The target is a bacterial protein annotated as a heavy metal sensor signal transduction histidine kinase, and the sequence used here may represent a single domain. Its binding site is a largely hydrophobic surface formed by two helical stretches and a loop, bordered by basic and polar side chains. The binder is a nanobody of 112 residues. All structures and binding effects described here are computed predictions, and experiments might show something different.

Target sequence: MKELPIIWQRLVDSQGRTCNRCSTTYESLQEAVAKLEEALRPLDIEIKFETREIDRESFKADPSQSNRVWIADKPIEDWLGASIASSPCCSVCGDSECRTLELGSDVFEVIPPNLVIRAVLVAASQLIGSGRESSNSKPKSCSD

Starting nanobody: EVQLVESGGGLVQAGGSLRLSCVASGINISHNLVAWYRQPPGNERDWVATILDGRTYYADSVKGRFTVSRDNAKNTLYLQMNSLEPEDTATYYCWDLFYTIWGQGTLVTVSS

A model of the two together, with the target as the first chain:
Amino acid sequence: MKELPIIWQRLVDSQGRTCNRCSTTYESLQEAVAKLEEALRPLDIEIKFETREIDRESFKADPSQSNRVWIADKPIEDWLGASIASSPCCSVCGDSECRTLELGSDVFEVIPPNLVIRAVLVAASQLIGSGRESSNSKPKSCSD
Amino acid sequence: EVQLVESGGGLVQAGGSLRLSCVASGINISHNLVAWYRQPPGNERDWVATILDGRTYYADSVKGRFTVSRDNAKNTLYLQMNSLEPEDTATYYCWDLFYTIWGQGTLVTVSS
Repeated sequence: MKELPIIWQRLVDSQGRTCNRCSTTYESLQEAVAKLEEALRPLDIEIKFETREIDRESFKADPSQSNRVWIADKPIEDWLGASIASSPCCSVCGDSECRTLELGSDVFEVIPPNLVIRAVLVAASQLIGSGRESSNSKPKSCSD
Repeated sequence: EVQLVESGGGLVQAGGSLRLSCVASGINISHNLVAWYRQPPGNERDWVATILDGRTYYADSVKGRFTVSRDNAKNTLYLQMNSLEPEDTATYYCWDLFYTIWGQGTLVTVSS
């Protein structure tokens, strides 16, 4: 069983609240993970989904650390060929710029489920490829 | 709209062959995970085969007998079934991960 870790990190205030774009991204991640677990289990891949929190001090130091996703130790934007930008956010985040994902001309404040799925499928394909044995080169597992 | 339509099922004697087709419309299958499942009468759906990024994967019960393939020009998934056994009797479904949709299924009956 090969493990494919997914880590999601977000700002959580002292009352345990997070912003709407983070909450909606979490829903996207839950939907995507459920679909991917069913599809990848026959391929001997197990999704390991973890969440992490940052506090307001850490957020003020680097707002781009909130609503950040890693798949197999690489940022989701790397798997997608996307880039990171920012847009104004409110409420829990205060007067800040919050992370957005840019892909082509599209800007996402919330990461939709199908982008999560696309990124994970690319990562899964590489995970299988890197663990692939040279079956044609093993001369004698079954004797002649 | 988004549809998967299976065809090619039928009645076949044990040891025979069939080729199933699944025509996709309204979706692009090239970067998707697409799969075949089957549901034997009175049982749950079982995984049969998957294509991911040009690689193919098979359940142990069908390895060496079934071959899954994809024709991107026709947006069609195939399942070539050889050396059929009565235990292969089932309704066969294609399935798409991105939209999480099933086709309507095509019945395969293998007589002894």

Residues are numbered sequentially along each chain, without an antibody numbering scheme. In the starting complex, the nanobody's Leu33 (CDR1), Leu52 (CDR2) and Leu97 (CDR3) converge on target Leu121, and between them also cover target Lys35, Ala39, Leu43 and Ile117. Binder Asp53 forms a hydrogen bond with target Ser125, and binder Thr100 forms one with target Lys35. Each mutant is compared with its parent, the best design at that point.

## Mutant 1: R55P+F98L

R55P+F98L is predicted to bind far worse than the starting design. In the parent, binder Arg55 lies near the like charge of target Arg132, while Phe98 rests against target Asn114, Ile117 and Arg118. The mutant cannot be placed reliably on the target, so there are no new contacts to compare. Proline may distort CDR2 by restricting its backbone, but its effect cannot be separated from that of F98L. The starting design remains the parent.

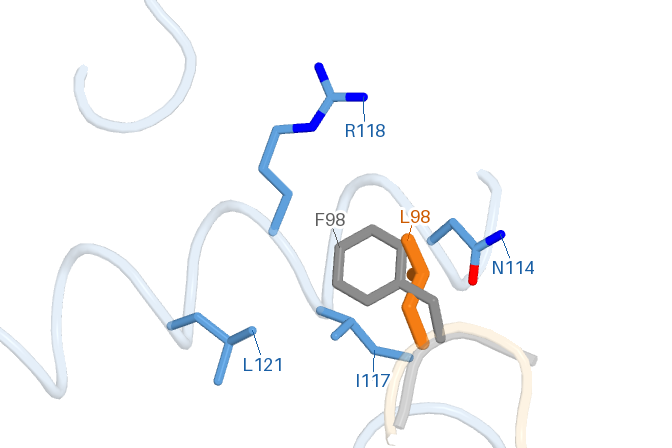
F98L overlaid on the parent's pose, with the old side chain in gray, the new one in orange and target Asn114, Ile117, Arg118 and Leu121 in blue. Dashes in these pictures mark polar contacts in a single prediction; the text counts only contacts that most of the models share.

## Mutant 2: F98V+Y99D

In our calculations, F98V+Y99D is predicted to strengthen binding. The compact Val98 keeps the phenylalanine's contacts with target Ile117 and Arg118 but gives up Asn114. Asp99 grazes that asparagine, whereas Tyr99 has no stable partner. In CDR2, the contact with target Ile128 passes from Tyr57 to Arg55. An aromatic ring thus seems unnecessary at position 98, and an added negative charge may suit the basic border of the site. Both mutations are carried forward, although neither can be credited alone.

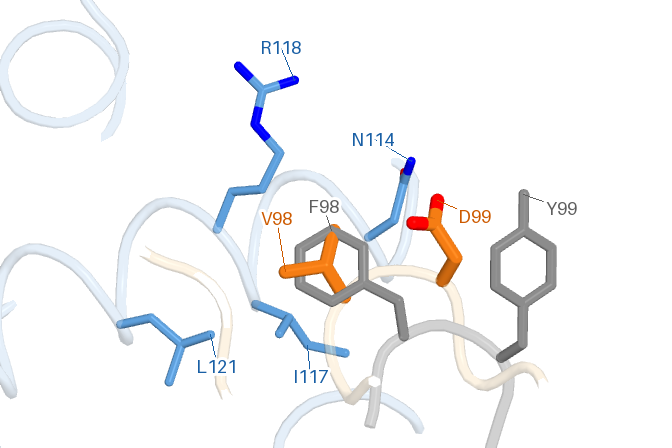
F98V+Y99D beside target Asn114, Ile117, Arg118 and Leu121.

## Mutant 3: L33I+Y57L

The affinity of L33I+Y57L is estimated to be far lower than that of the parent. There, binder Leu33 lies against target Ala39 and Leu121, and Tyr57 against target Leu43. The mutant yields no dependable binding geometry. Both replacements are hydrophobic, which suggests that side-chain shape matters at one or both positions. Neither is retained.

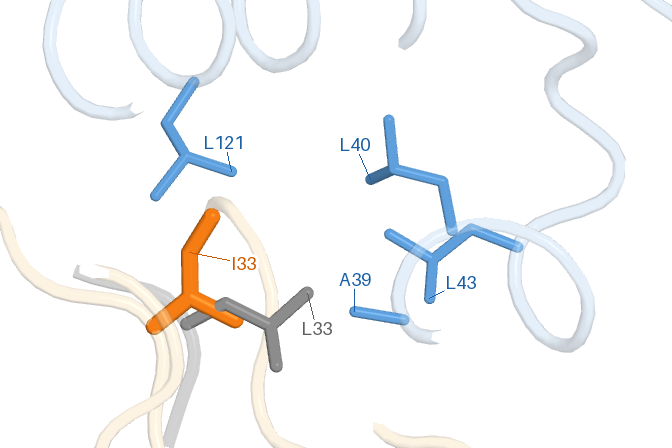
L33I overlaid on the parent's pose, with target Ala39, Leu40, Leu43 and Leu121.

## Mutant 4: Y57A

For Y57A, the prediction is better binding. Tyr57 in CDR2 contacts Leu43 in the target loop, whereas the alanine meets the neighbouring Pro42. Binder Leu97 also gains a contact with target Leu36. Removing the bulky ring may let the nanobody settle more comfortably against the loop. This mutant becomes the parent.

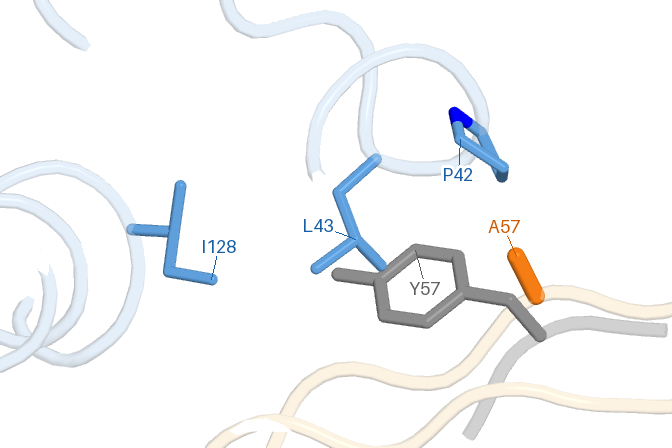
Y57A beside target Pro42, Leu43 and Ile128.

## Mutant 5: N32D+R55Y

N32D+R55Y is computed to strengthen binding. Binder residue 32 only brushes target Leu121, both before and after the change. At position 55, the arginine's contacts with target Leu43 and Ile128 give way to a tyrosine that lies along Ser125 and Ile128 and forms a hydrogen bond with the backbone of Gly129. Binder Leu52 gains target Ser125, while Leu97 loses target Leu36.

The new hydrogen bond and the removal of a positive charge near target Arg132 offer a plausible explanation, although Asp32 may also contribute. Both mutations pass into the new parent.

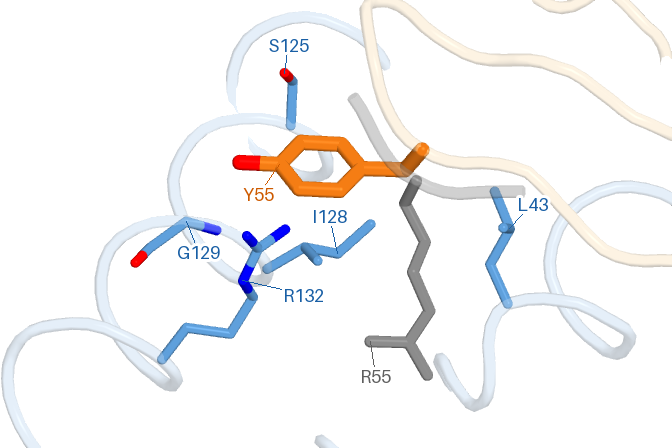
R55Y with target Leu43, Ser125, Ile128, Gly129 and Arg132.

## Mutant 6: T56Q+L97V

The estimated affinity of T56Q+L97V is lower than the parent's. Threonine and glutamine at binder position 56 both make only marginal contact with target Leu43. Leu97, by contrast, spans the two target helices, touching Lys35 and Ala39 on one and Ile117 and Leu121 on the other. The shorter valine reaches only the first pair. Losing this bridge probably outweighs a new contact between binder Leu33 and target Leu40, and the parent is kept.

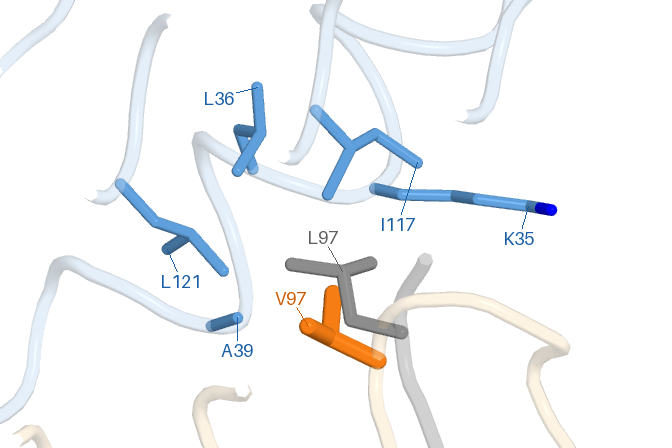
L97V among target Lys35, Leu36, Ala39, Ile117 and Leu121.

## Mutant 7: L33P+Y55F

L33P+Y55F is predicted to bind far worse. No credible complex emerges, so any explanation rests on the parent. Proline replaces the leucine that covers target Ala39 and Leu121 and may disturb the local backbone. Phenylalanine keeps the ring of Tyr55 but lacks the hydroxyl that presumably bonds to target Gly129. Either change could be costly, and both are discarded.

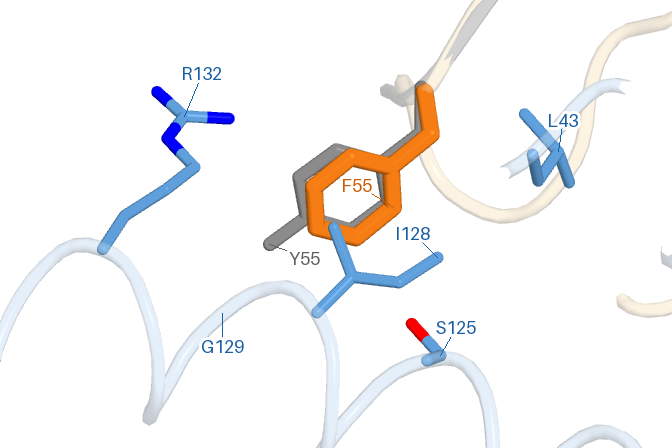
Y55F overlaid on the parent's pose, with target Leu43, Ser125, Ile128, Gly129 and Arg132.

## Mutant 8: L97K

The calculations predict that L97K greatly weakens binding. The parent leucine sits among target Lys35, Ala39, Ile117 and Leu121, and with lysine the nanobody has no well-defined position. A positive charge here would probably have to shed water to enter a mostly nonpolar environment, next to the like charge of target Lys35. Leu97 is retained.

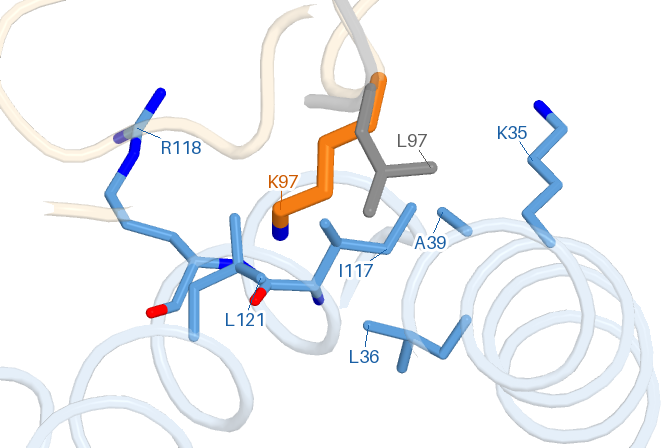
L97K overlaid on the parent's pose, with target Lys35, Leu36, Ala39, Ile117, Arg118 and Leu121.

## Mutant 9: D32L+L33M

The affinity of D32L+L33M is estimated to fall far below that of the parent. Binder Asp32 is peripheral, just reaching target Leu121, while Leu33 engages both that residue and Ala39. The mutant's placement is too uncertain for contacts to be assigned. A longer, more flexible methionine may fit poorly, or the lost negative charge may matter near this basic border. The parent is unchanged.

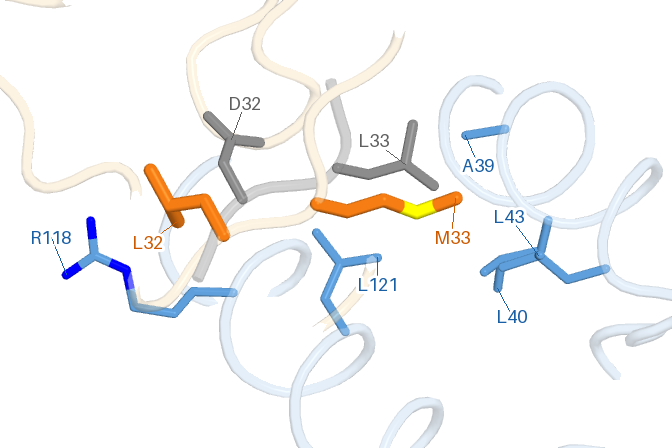
D32L+L33M with target Ala39, Leu40, Leu43, Arg118 and Leu121.

## Mutant 10: D99L

For D99L, the prediction is worse binding. Aspartate and leucine at this CDR3 position each make only glancing contact with target Asn114, and the mutant even gains a salt bridge between binder Asp32 and target Arg118. The contacts therefore do not explain the result. A position so little engaged may simply suit a charged side chain better than a hydrophobic one. Asp99 stays.

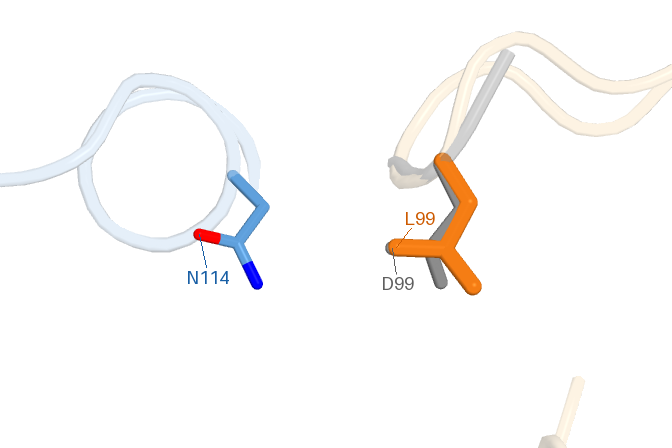
D99L beside target Asn114.

## Mutant 11: L33I

On its own, L33I is predicted to weaken binding. Isoleucine preserves the leucine's contacts with target Ala39 and Leu121 and adds Leu40, so no lost contact accounts for the decline. Branching next to the backbone may make the fit less favorable even as the side chain touches more residues. L33I may thus have contributed to the outcome of mutant 3, although the parent there is different. Leu33 is kept.

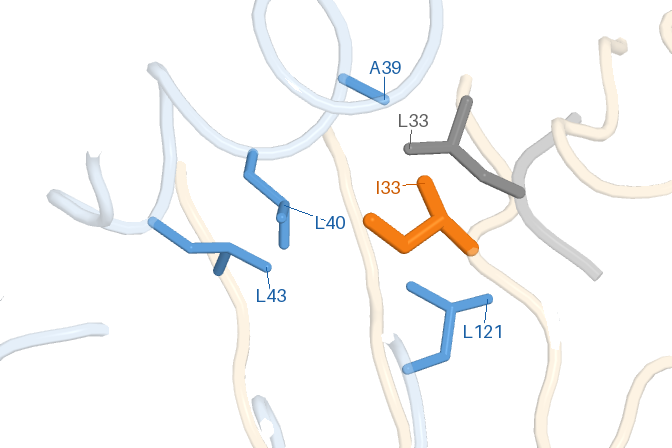
L33I against target Ala39, Leu40, Leu43 and Leu121.

## Mutant 12: L52Y+Y55F

L52Y+Y55F has a much lower estimated affinity than the parent. Binder Leu52 nestles between target Leu43, Leu121 and Ser125, where a tyrosine may be too large, and Phe55 would have no hydroxyl to offer target Gly129. The mutant has no trustworthy bound structure against which to check either idea. As in mutant 7, Y55F accompanies the replacement of a central leucine, so its own cost is unknown. Neither mutation is adopted.

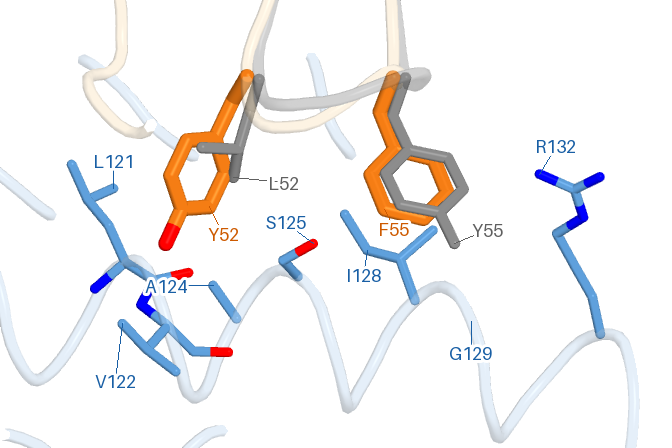
L52Y+Y55F overlaid on the parent's pose, with target residues including Leu121, Ser125, Ile128 and Gly129.

## Mutant 13: Y55K+D99S

Y55K+D99S is expected to bind far worse. Lys55 touches target Leu43 and Ile128 but loses the tyrosine's contact with Ser125 and its hydrogen bond to Gly129. Ser99 lacks even the aspartate's faint contact with target Asn114. Binder Leu52 gains target Ile128, but Thr100 loses its hydrogen bond to target Lys35. Besides costing hydrogen bonds, the pair makes the nanobody more positive, which probably suits this site poorly. The parent stands.

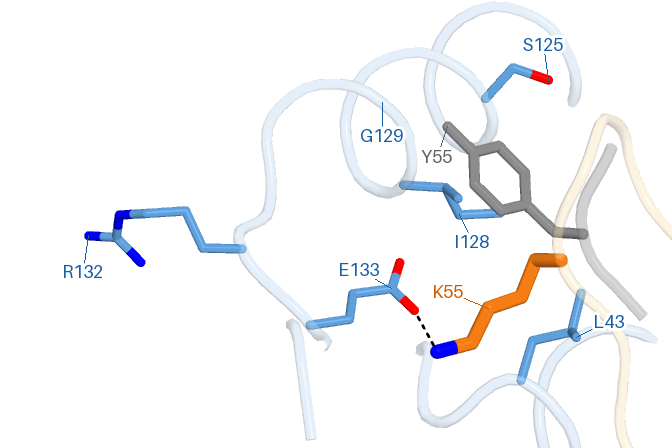
Y55K with target Leu43, Ser125, Ile128, Gly129, Arg132 and Glu133.

## Mutant 14: H31V+Y55W

H31V+Y55W is computed to weaken binding. Binder residue 31 only skims target Leu121, whether histidine or valine. Trp55 keeps target Ile128 but loses Ser125 and the bond to Gly129. Binder Leu52 also loses target Ser125, and Thr100 no longer bonds to target Lys35. The larger ring appears unable to reproduce the tyrosine's fit, though an effect of H31V cannot be excluded. Both mutations are set aside.

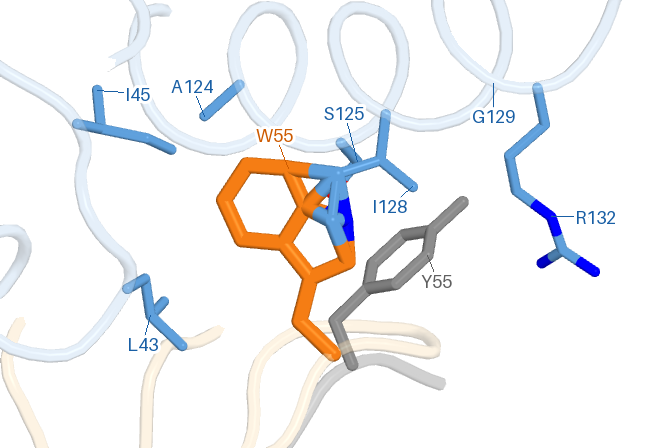
Y55W with target residues including Leu43, Ser125, Ile128, Gly129 and Arg132.

## Mutant 15: L52I+Y55K

The affinity of L52I+Y55K is estimated to be far lower than the parent's. Ile52 keeps target Leu121 and Ser125 but no longer reaches Leu43. Lys55 runs along target Ser125, Ile128 and Gly129 without making the tyrosine's backbone hydrogen bond. Reduced packing at position 52, the missing bond and a positive charge near target Arg132 may all contribute. The parent is retained.

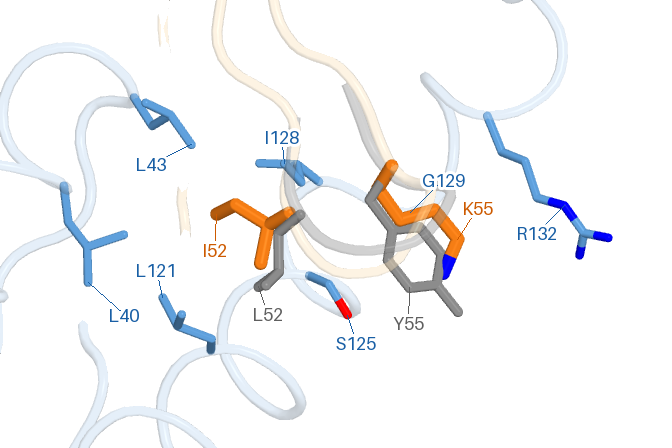
L52I+Y55K with the parent overlaid on the mutant's pose, showing target Leu40, Leu43, Leu121, Ser125, Ile128, Gly129 and Arg132.

## The resulting design and the preferences of the site

The best design overall is mutant 5, which carries N32D+R55Y+Y57A+F98V+Y99D. It is predicted to bind far better than the starting nanobody, and its interface is modelled with confidence.

Final sequence: EVQLVESGGGLVQAGGSLRLSCVASGINISHDLVAWYRQPPGNERDWVATILDGYTAYADSVKGRFTVSRDNAKNTLYLQMNSLEPEDTATYYCWDLVDTIWGQGTLVTVSS

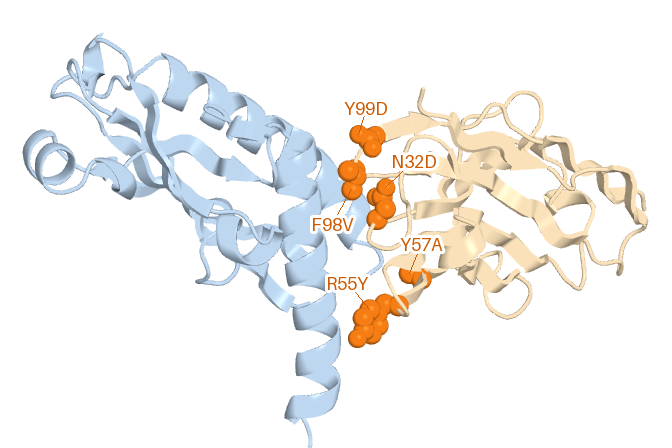
The whole final complex, with the target in pale blue, the nanobody in pale orange and the side chains that differ from the start as orange spheres.

The predictions favor a core of leucines at binder positions 33, 52 and 97, gathered around target Leu121 and reaching across to Ala39 and Leu43. Binder Trp47, Thr50 and Trp95 support this core at target Pro42, Leu43 and Ala39, respectively, while Asp53 and Thr100 supply hydrogen bonds to target Ser125 and Lys35.

The predicted gains lie around that core. Alanine is favored over tyrosine at binder position 57, facing the target loop. The best design also has a tyrosine at 55 that combines packing with a backbone hydrogen bond, a compact valine at 98, and aspartates at the peripheral positions 32 and 99. These four mutations enter in pairs, so their individual contributions are less certain.

The clearest changes to avoid are lysine at binder position 97, isoleucine at 33 and leucine at 99, each unfavorable alone. The double mutants also caution against shortening residue 97, reshaping residue 52, placing lysine or tryptophan at 55, and introducing proline at 33 or 55. Overall, the predictions favor a closely fitted aliphatic centre with a neutral or acidic rim facing the target's basic residues.